The target is a DUF4232 domain-containing protein from Streptomyces.

Target sequence: MADFQLVNCGTQPYVLEGYPRLSLRDDRDGPLEVSVEHGSAGITTGTPNLDAAPQRVTLAPGQAAVFGIVWRNLVTDGTVVATTARVLEVEPRPGAPRLSLRLASPVDLGNTGKLGLGPWQPLTR

Starting binder sequence: RRYSEELRGKDYLALILRSDDGSRLFLGIVVMDDPGAPFEEMEFDSFDDLRAFLRDNFGAFFEEDQ

Predicted complex (target, then binder):
């Protein structure tokens, strides 16, 4: 799993609500078909904060929010092709510019085709 | 270096991912409400280095205590 921090490095409040919108791409920037599911229930158990209720988070300048993702690196005996993501695109709120992050540790989904996504939460100190 | 001049005095968002063992940090930057701004990917060995980079190049006002 992985945790991300989004920091407001501006001078105005930045409001987040619910979940970010995610897209995954391969190492050639090709889009990947991955089912992004809220929470961890379809993926694993005991993942902190992914199963929290969505909330509104307002970031003052210098404040951060977090979200997490979880996946399984499993290849079953099926004929489904394994998928590895190298780029994560994050749309922090509807219509906002997307942030792209090339993952040094690729998200290797095996052939599960699923990604669990947690809601925005304020960064606890 | 050129992007620091383009970003100075602007509002931006920084997305931070810590590596699996916590030893490296990865940073992506976008200017708020400017969908055409390109992303910069960078890698740092510590959060202190990342904070210093943002302060020195973008004028960011991170909290600098622990």
């Amino acid at each position: 799993m992985a945790d991300f921090q989004l920091v407001n490095c501006g001078t105005q409040p930045y409001v987040l609500e619910g979940y970010p919108r995610l897209s995954l791409r391969d190492d050639r920037d090709g889009p990947l078909e991955v089912s992004v599911e809220h929470g961890s229930a379809g993926i694993t158990t005991g993942t902190p904060n992914l199963d929290a209720a969505p909330q509104r988070v307002t970031l003052a300048p210098g404040q951060a929010a977090v979200f997490g993702i979880v996946w399984r690196n499993l290849v079953t005996d099926g004929t489904v092709v394994a998928t590895t993501a190298r780029v994560l695109e994050v749309e922090p709120r509807p219509g906002a510019p997307r942030l792209s992050l090339r993952l040094a540790s690729p998200v290797d989904l095996g052939n599960t085709g699923k990604l669990g996504l947690g809601p925005w939460q304020p960064l606890t100190r | 270096r050129r992007y620091s001049e383009e970003l100075r005095g602007k509002d931006y968002l920084a997305l931070i991912l810590r590596s699996d063992d916590g030893s490296r940090l990865f940073l992506g930057i976008v200017v708020m409400d400017d969908p055409g701004a390109p992303f910069e990917e960078m890698e740092f060995d510590s959060f202190d280095d990342l904070r210093a980079f943002l302060r020195d190049n973008f004028g960011a006002f991170f909290e600098e205590d622990q």

All structures and binding outcomes described here are computational predictions, not measurements.

The first design, Y12->E/A14->Q/E41->K, is expected to hurt binding severely. In the starting sequence, the initial parent, binder Y12 and A14 form backbone hydrogen bonds with target C9 and V7, while binder E41 lies against target R102 and bonds to its backbone. Lysine may be repelled by that arginine, but the variant has no reliable modelled placement, so the cause is unresolved.

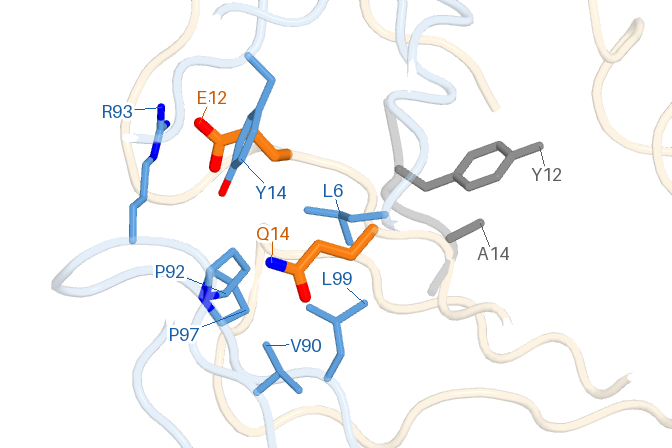
A14->Q and Y12->E overlaid on the parent's pose, with old side chains gray, new ones orange and target L6, Y14, V90, P92, R93, P97 and L99 blue. Throughout, dashed lines are the polar contacts of just the one model drawn; the text follows the consensus of the predictions, so the two can differ.

D20->N/G28->Y is also expected to hurt. In the parent sequence, loop residue D20 grazes target M1 and S105, and G28, in the second strand, sits just within reach of target L99 and L101. There may be too little room for a tyrosine ring here, although the model gives no dependable complex in which to check.

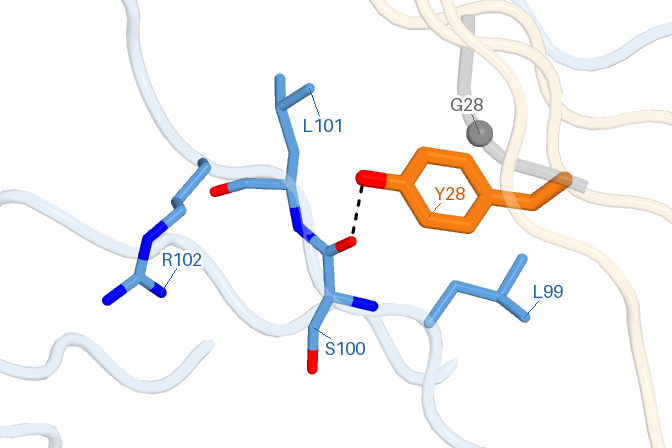
G28->Y beside target L99, S100, L101 and R102.

The model expects D11->H/E41->Y/L54->Y to hurt binding. Binder D11 normally rests on target G10 and hydrogen-bonds to target T11, a role histidine may fill less well than a compact carboxylate. The design also replaces the glutamate that bonds to target R102 and alters a helix position with no steady target contact. Its own contacts are uncertain.

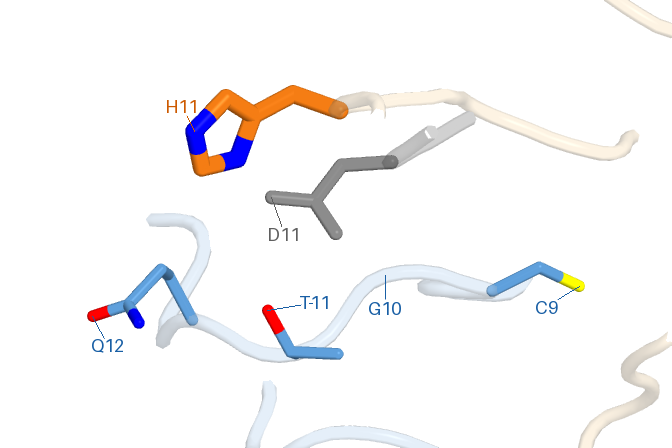
D11->H overlaid on the parent's pose, with target C9, G10, T11 and Q12.

With M32->Y/F39->K, predicted binding is essentially unchanged. Binder Y32 keeps methionine's contact with target Y14 and hydrogen-bonds to target N8 and the Q12 backbone. Binder K39 trades packing against target S100 for a bond to the R98 backbone. Elsewhere, binder D33 gains a salt bridge to target R93, while binder L15 leaves target F4. Gains and losses may cancel, and the parent sequence is retained.

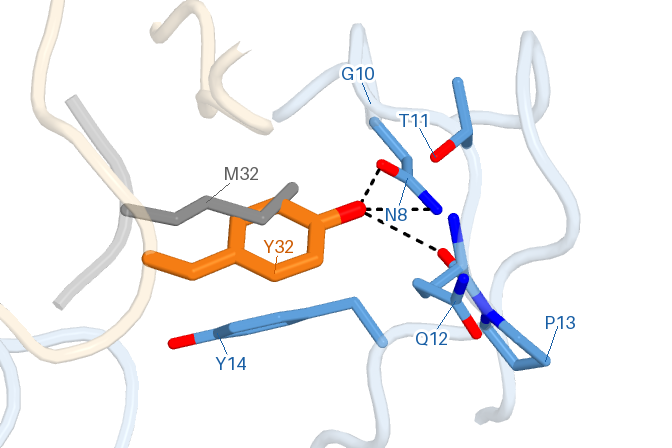
M32->Y among target N8, G10, T11, Q12, P13 and Y14.

Combining D11->T/A14->Y/F26->L is expected to hurt considerably. Threonine removes the carboxylate beside target T11, tyrosine adds bulk where the binder's first strand pairs with target V7, and leucine replaces the ring that meets target A104. Any of these could matter, and the complex is too uncertain to separate them.

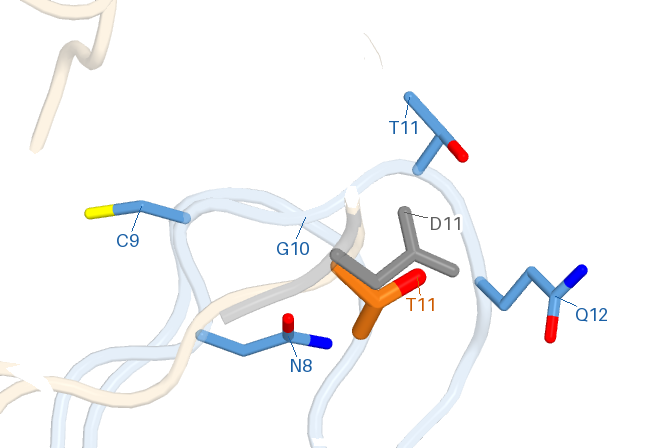
D11->T near target N8, C9, G10, T11 and Q12.

The loop mutations D33->W/D34->M/F39->T are together expected to hurt. The parent's two aspartates only brush target P97, and its F39 lies against target S100. Large hydrophobic residues may suit the edge of the interface less well than charged ones, but the variant cannot be placed with confidence.

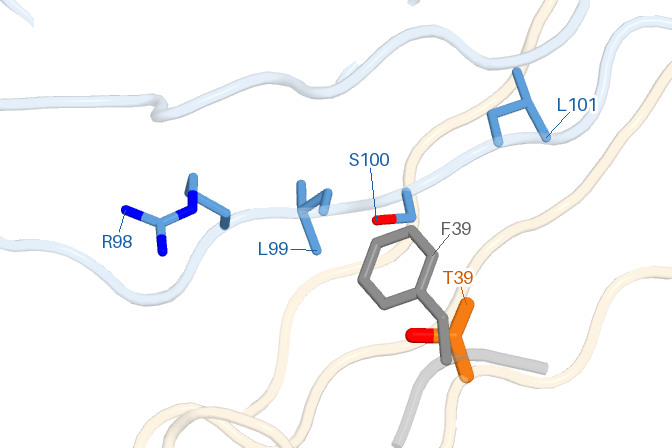
F39->T with target R98, L99, S100 and L101.

Y12->R/E63->R is predicted to hurt binding. The parent's Y12 contacts target C9, and its E63 forms a salt bridge with target R125. Reversing the charge at binder position 63 would put two arginines together, a plausible penalty, though the new contacts are unresolved and losing the tyrosine may also contribute.

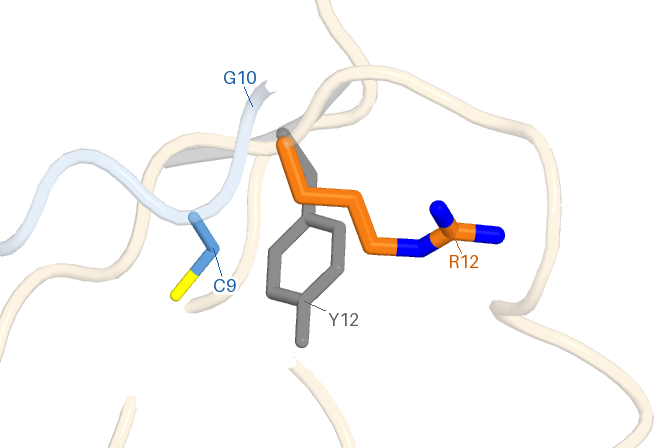
Y12->R next to target C9 and G10.

For D11->S/M32->E/P35->D, the expectation is again that the mutations hurt. In the parent sequence, D11 bonds to target T11, M32 leans on target N8 and Y14, and P35 meets target P97. Serine has less reach than aspartate, and the new carboxylates may be poor substitutes for nonpolar packing. No trustworthy complex is available to confirm either idea.

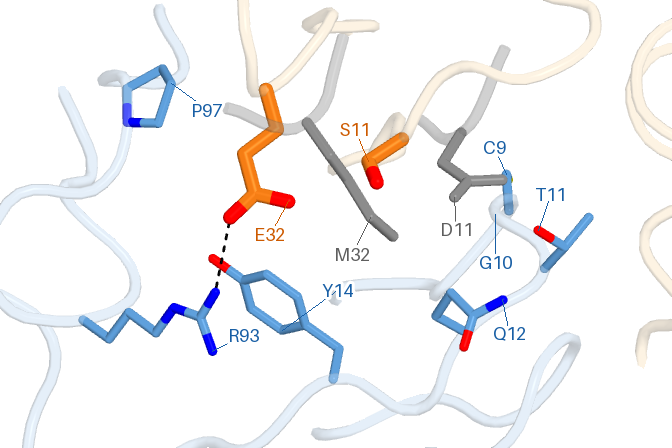
M32->E and D11->S with target C9, G10, T11, Q12, Y14, R93 and P97.

On its own, F39->T is expected to help. Threonine keeps the contact with target S100 and adds a hydrogen bond to its backbone, suggesting that a small polar residue suits this target strand. Binder V30 also reaches target P97, while binder Y12 loses its packing against target C9. The earlier setback with D33->W/D34->M/F39->T therefore probably stems from replacing one or both aspartates. The F39->T design becomes the parent sequence.

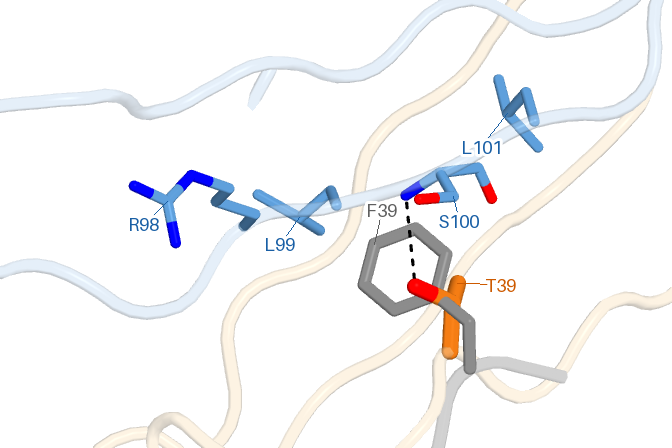
F39->T alongside target R98, L99, S100 and L101.

The strand mutations L15->F/F26->V are expected to hurt badly. In the parent sequence, L15 nestles among target F4, L6, V90, L99 and L101, and F26 meets target A104. A rigid phenylalanine ring may crowd the hydrophobic patch that leucine fits, while valine may be too short to reach target A104. Both explanations are tentative, because the model cannot settle on a placement for this variant.

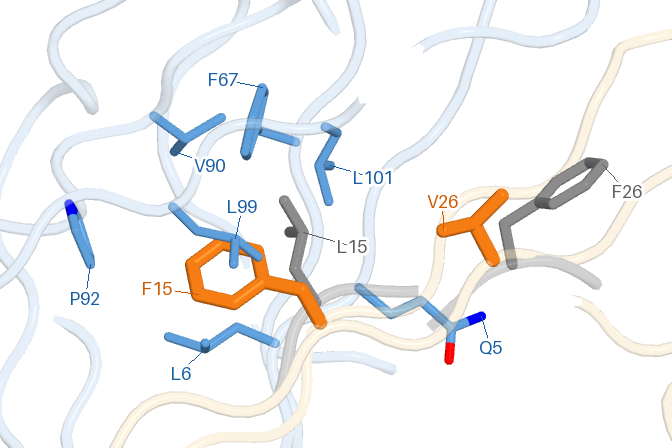
L15->F and F26->V with target Q5, L6, F67, V90, P92, L99 and L101.

V31->P/F61->D is expected to help. Like valine, binder P31 only skims target P97, and binder D61 has less contact with target G62 than phenylalanine does, so the local contacts do not explain the gain. The effect may be indirect, since binder A60 now meets target C9 and binder D65 meets target L123. Both mutations are carried forward.

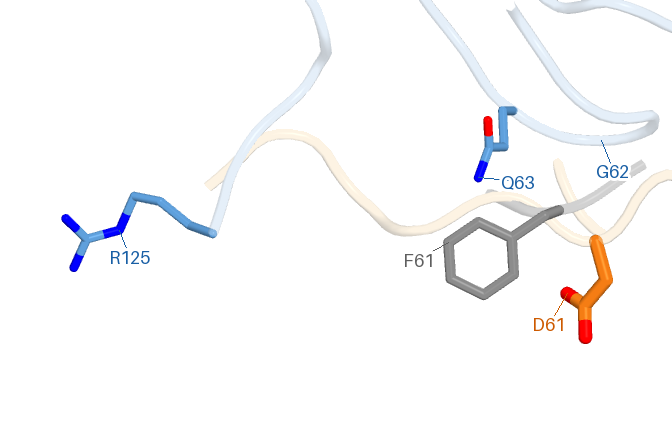
F61->D with target G62, Q63 and R125.

I16->V/M32->T makes no appreciable difference to predicted binding. Binder V16 preserves the backbone hydrogen bond to target Q5, and binder T32 still contacts target Y14, so both positions appear to tolerate a smaller side chain. An added bond from binder T39 to the target R98 backbone brings no net benefit, and the parent sequence stands.

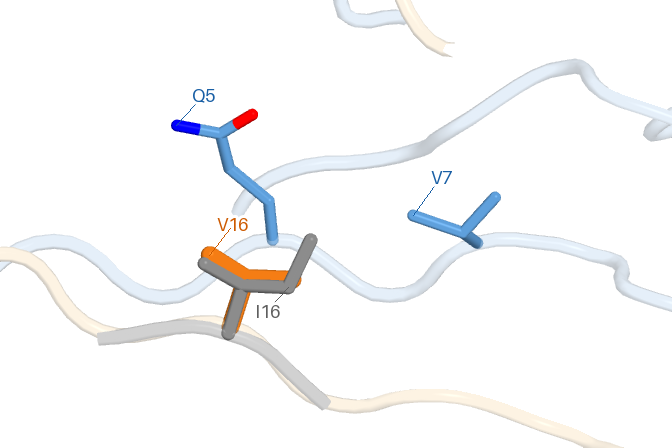
I16->V beside target Q5 and V7.

T39->H/F62->N is expected to hurt sharply. Histidine reproduces threonine's packing and backbone bond at target S100, whereas asparagine gives up phenylalanine's contact with target V7 and finds no steady replacement. Nearby, binder A60 and D65 disengage from target C9 and L123. This points to F62 as a hydrophobic anchor for the binder's tail, although its mutation is not tested alone.

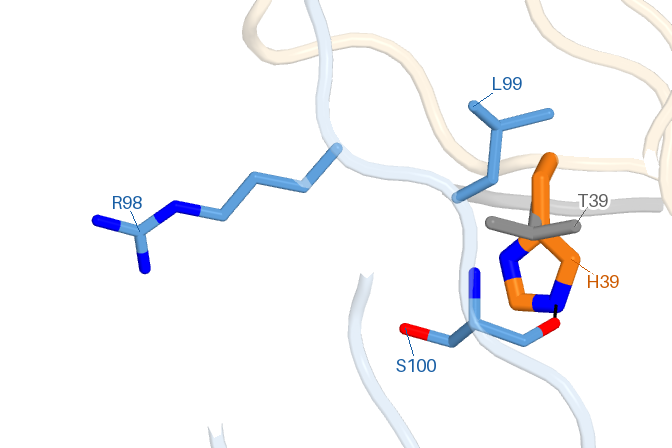
T39->H with target R98, L99 and S100.

The model expects I16->V/L25->W/D65->P to help greatly. Binder V16 keeps its backbone bond to target Q5, and binder W25 comes into marginal contact with that glutamine, where leucine has no steady contact. Binder P65, like aspartate, lies against target Q5 and L123. Binder F62 gains target Q5 and binder Q66 gains target R125, although binder L15 loses target L6. Proline may stiffen the tail in a useful shape, and tryptophan may support the surrounding packing. The neutral design containing I16->V suggests that valine matters less, but no mutation is isolated. All three enter the parent sequence.

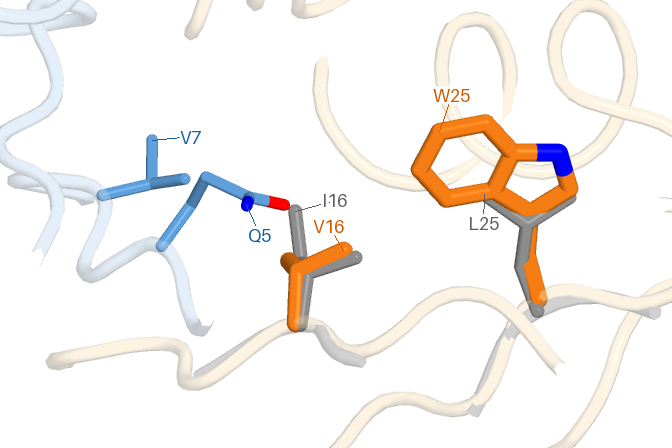
I16->V and L25->W near target Q5 and V7.

Against this parent, E41->D/F58->Y is expected to hurt. Binder E41 rests against target L101 and bonds to the R102 backbone, whereas aspartate, with the same charge but one methylene fewer, hardly reaches either. Binder Y58 retains phenylalanine's contact with target C9, so lost reach at position 41 is the likelier cause.

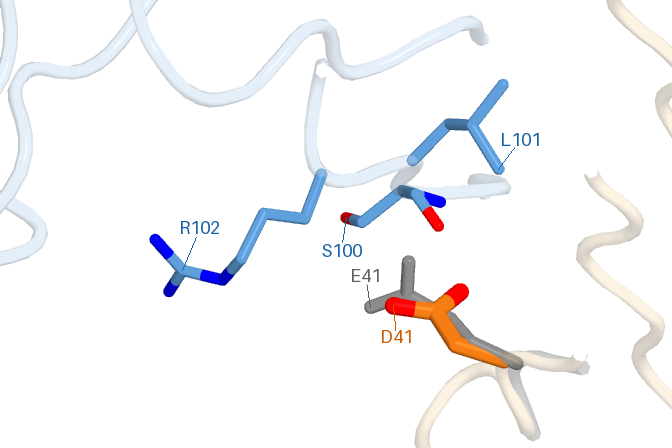
E41->D beside target S100, L101 and R102.

F26->M/F58->D is likewise predicted to hurt. Binder M26 keeps the contact with target A104 and adds target L101, but D58, in the binder's helix, largely withdraws from target C9. Binder F62 also loses target Q5, A64 and L123, despite new contacts at binder Y12 and A60. The aromatic ring at position 58 may both cover the cysteine and position the tail.

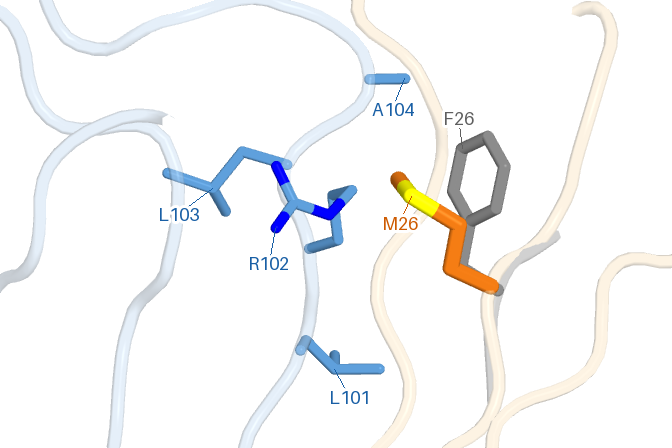
F26->M with target L101, R102, L103 and A104.

The combination L15->W/D61->R/E63->Y is expected to hurt substantially. Binder L15 sits among target F4, V90, L99 and L101, and tryptophan exchanges F4 for L6 within that patch. Its bulk may displace neighboring strands, as binder F26 leaves target A104 and binder E41 loses target L101 and R102. Binder Y63 trades the salt bridge with target R125 for a hydrogen bond to target Q5 and contact with L123, while binder R61 stays peripheral to target G62. Crowding and the lost charge pair could both contribute.

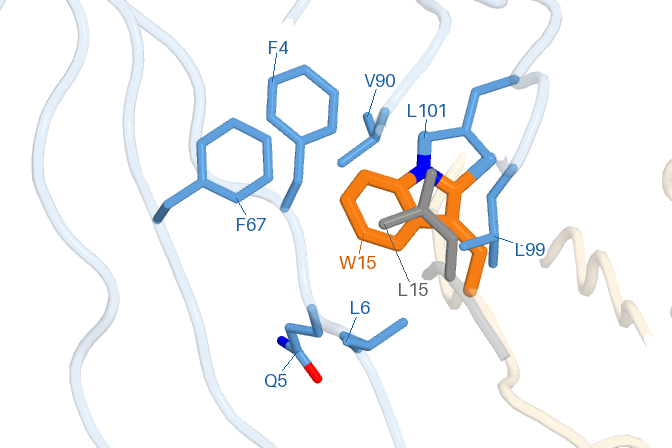
L15->W among target F4, Q5, L6, F67, V90, L99 and L101.

The best design overall carries I16->V/L25->W/V31->P/F39->T/F61->D/D65->P. Its interface is confidently modelled, and its predicted binding is far better than that of the starting sequence.

Final binder sequence: RRYSEELRGKDYLALVLRSDDGSRWFLGIVPMDDPGAPTEEMEFDSFDDLRAFLRDNFGADFEEPQ

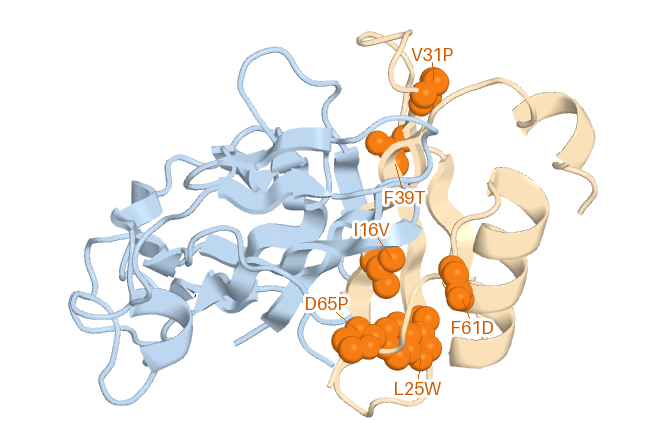
The whole final complex, with the target pale blue, the binder pale orange and side chains that differ from the start as orange spheres.

The predictions favor a binder whose first strand pairs with the target backbone, joining binder positions 12, 14 and 16 to target C9, V7 and Q5. The alternating leucines at binder positions 13, 15 and 17 cover the hydrophobic surface formed by target F4, L6, Y14, V90, L99 and L101, with binder F26, V30 and M32 extending the packing. Around this core, the favored binder residues are aspartate at 11 for target T11, threonine at 39 for the target S100 backbone, and glutamate at 41 for its reach to target R102.

Toward the binder's C-terminus, the predictions favor aromatic residues at 58 and 62 against target C9 and V7, glutamate at 63 opposite target R125, and proline at 65 beside target Q5 and L123. Support for binder P65, as for V16, W25, P31 and D61, comes only from combined mutations. The same caution applies to the binder changes best avoided: bulkier residues at 14, 15 or 28, replacement of D11, a shorter side chain at 41, small polar residues at 58 or 62, and loss of the negative charge at 63.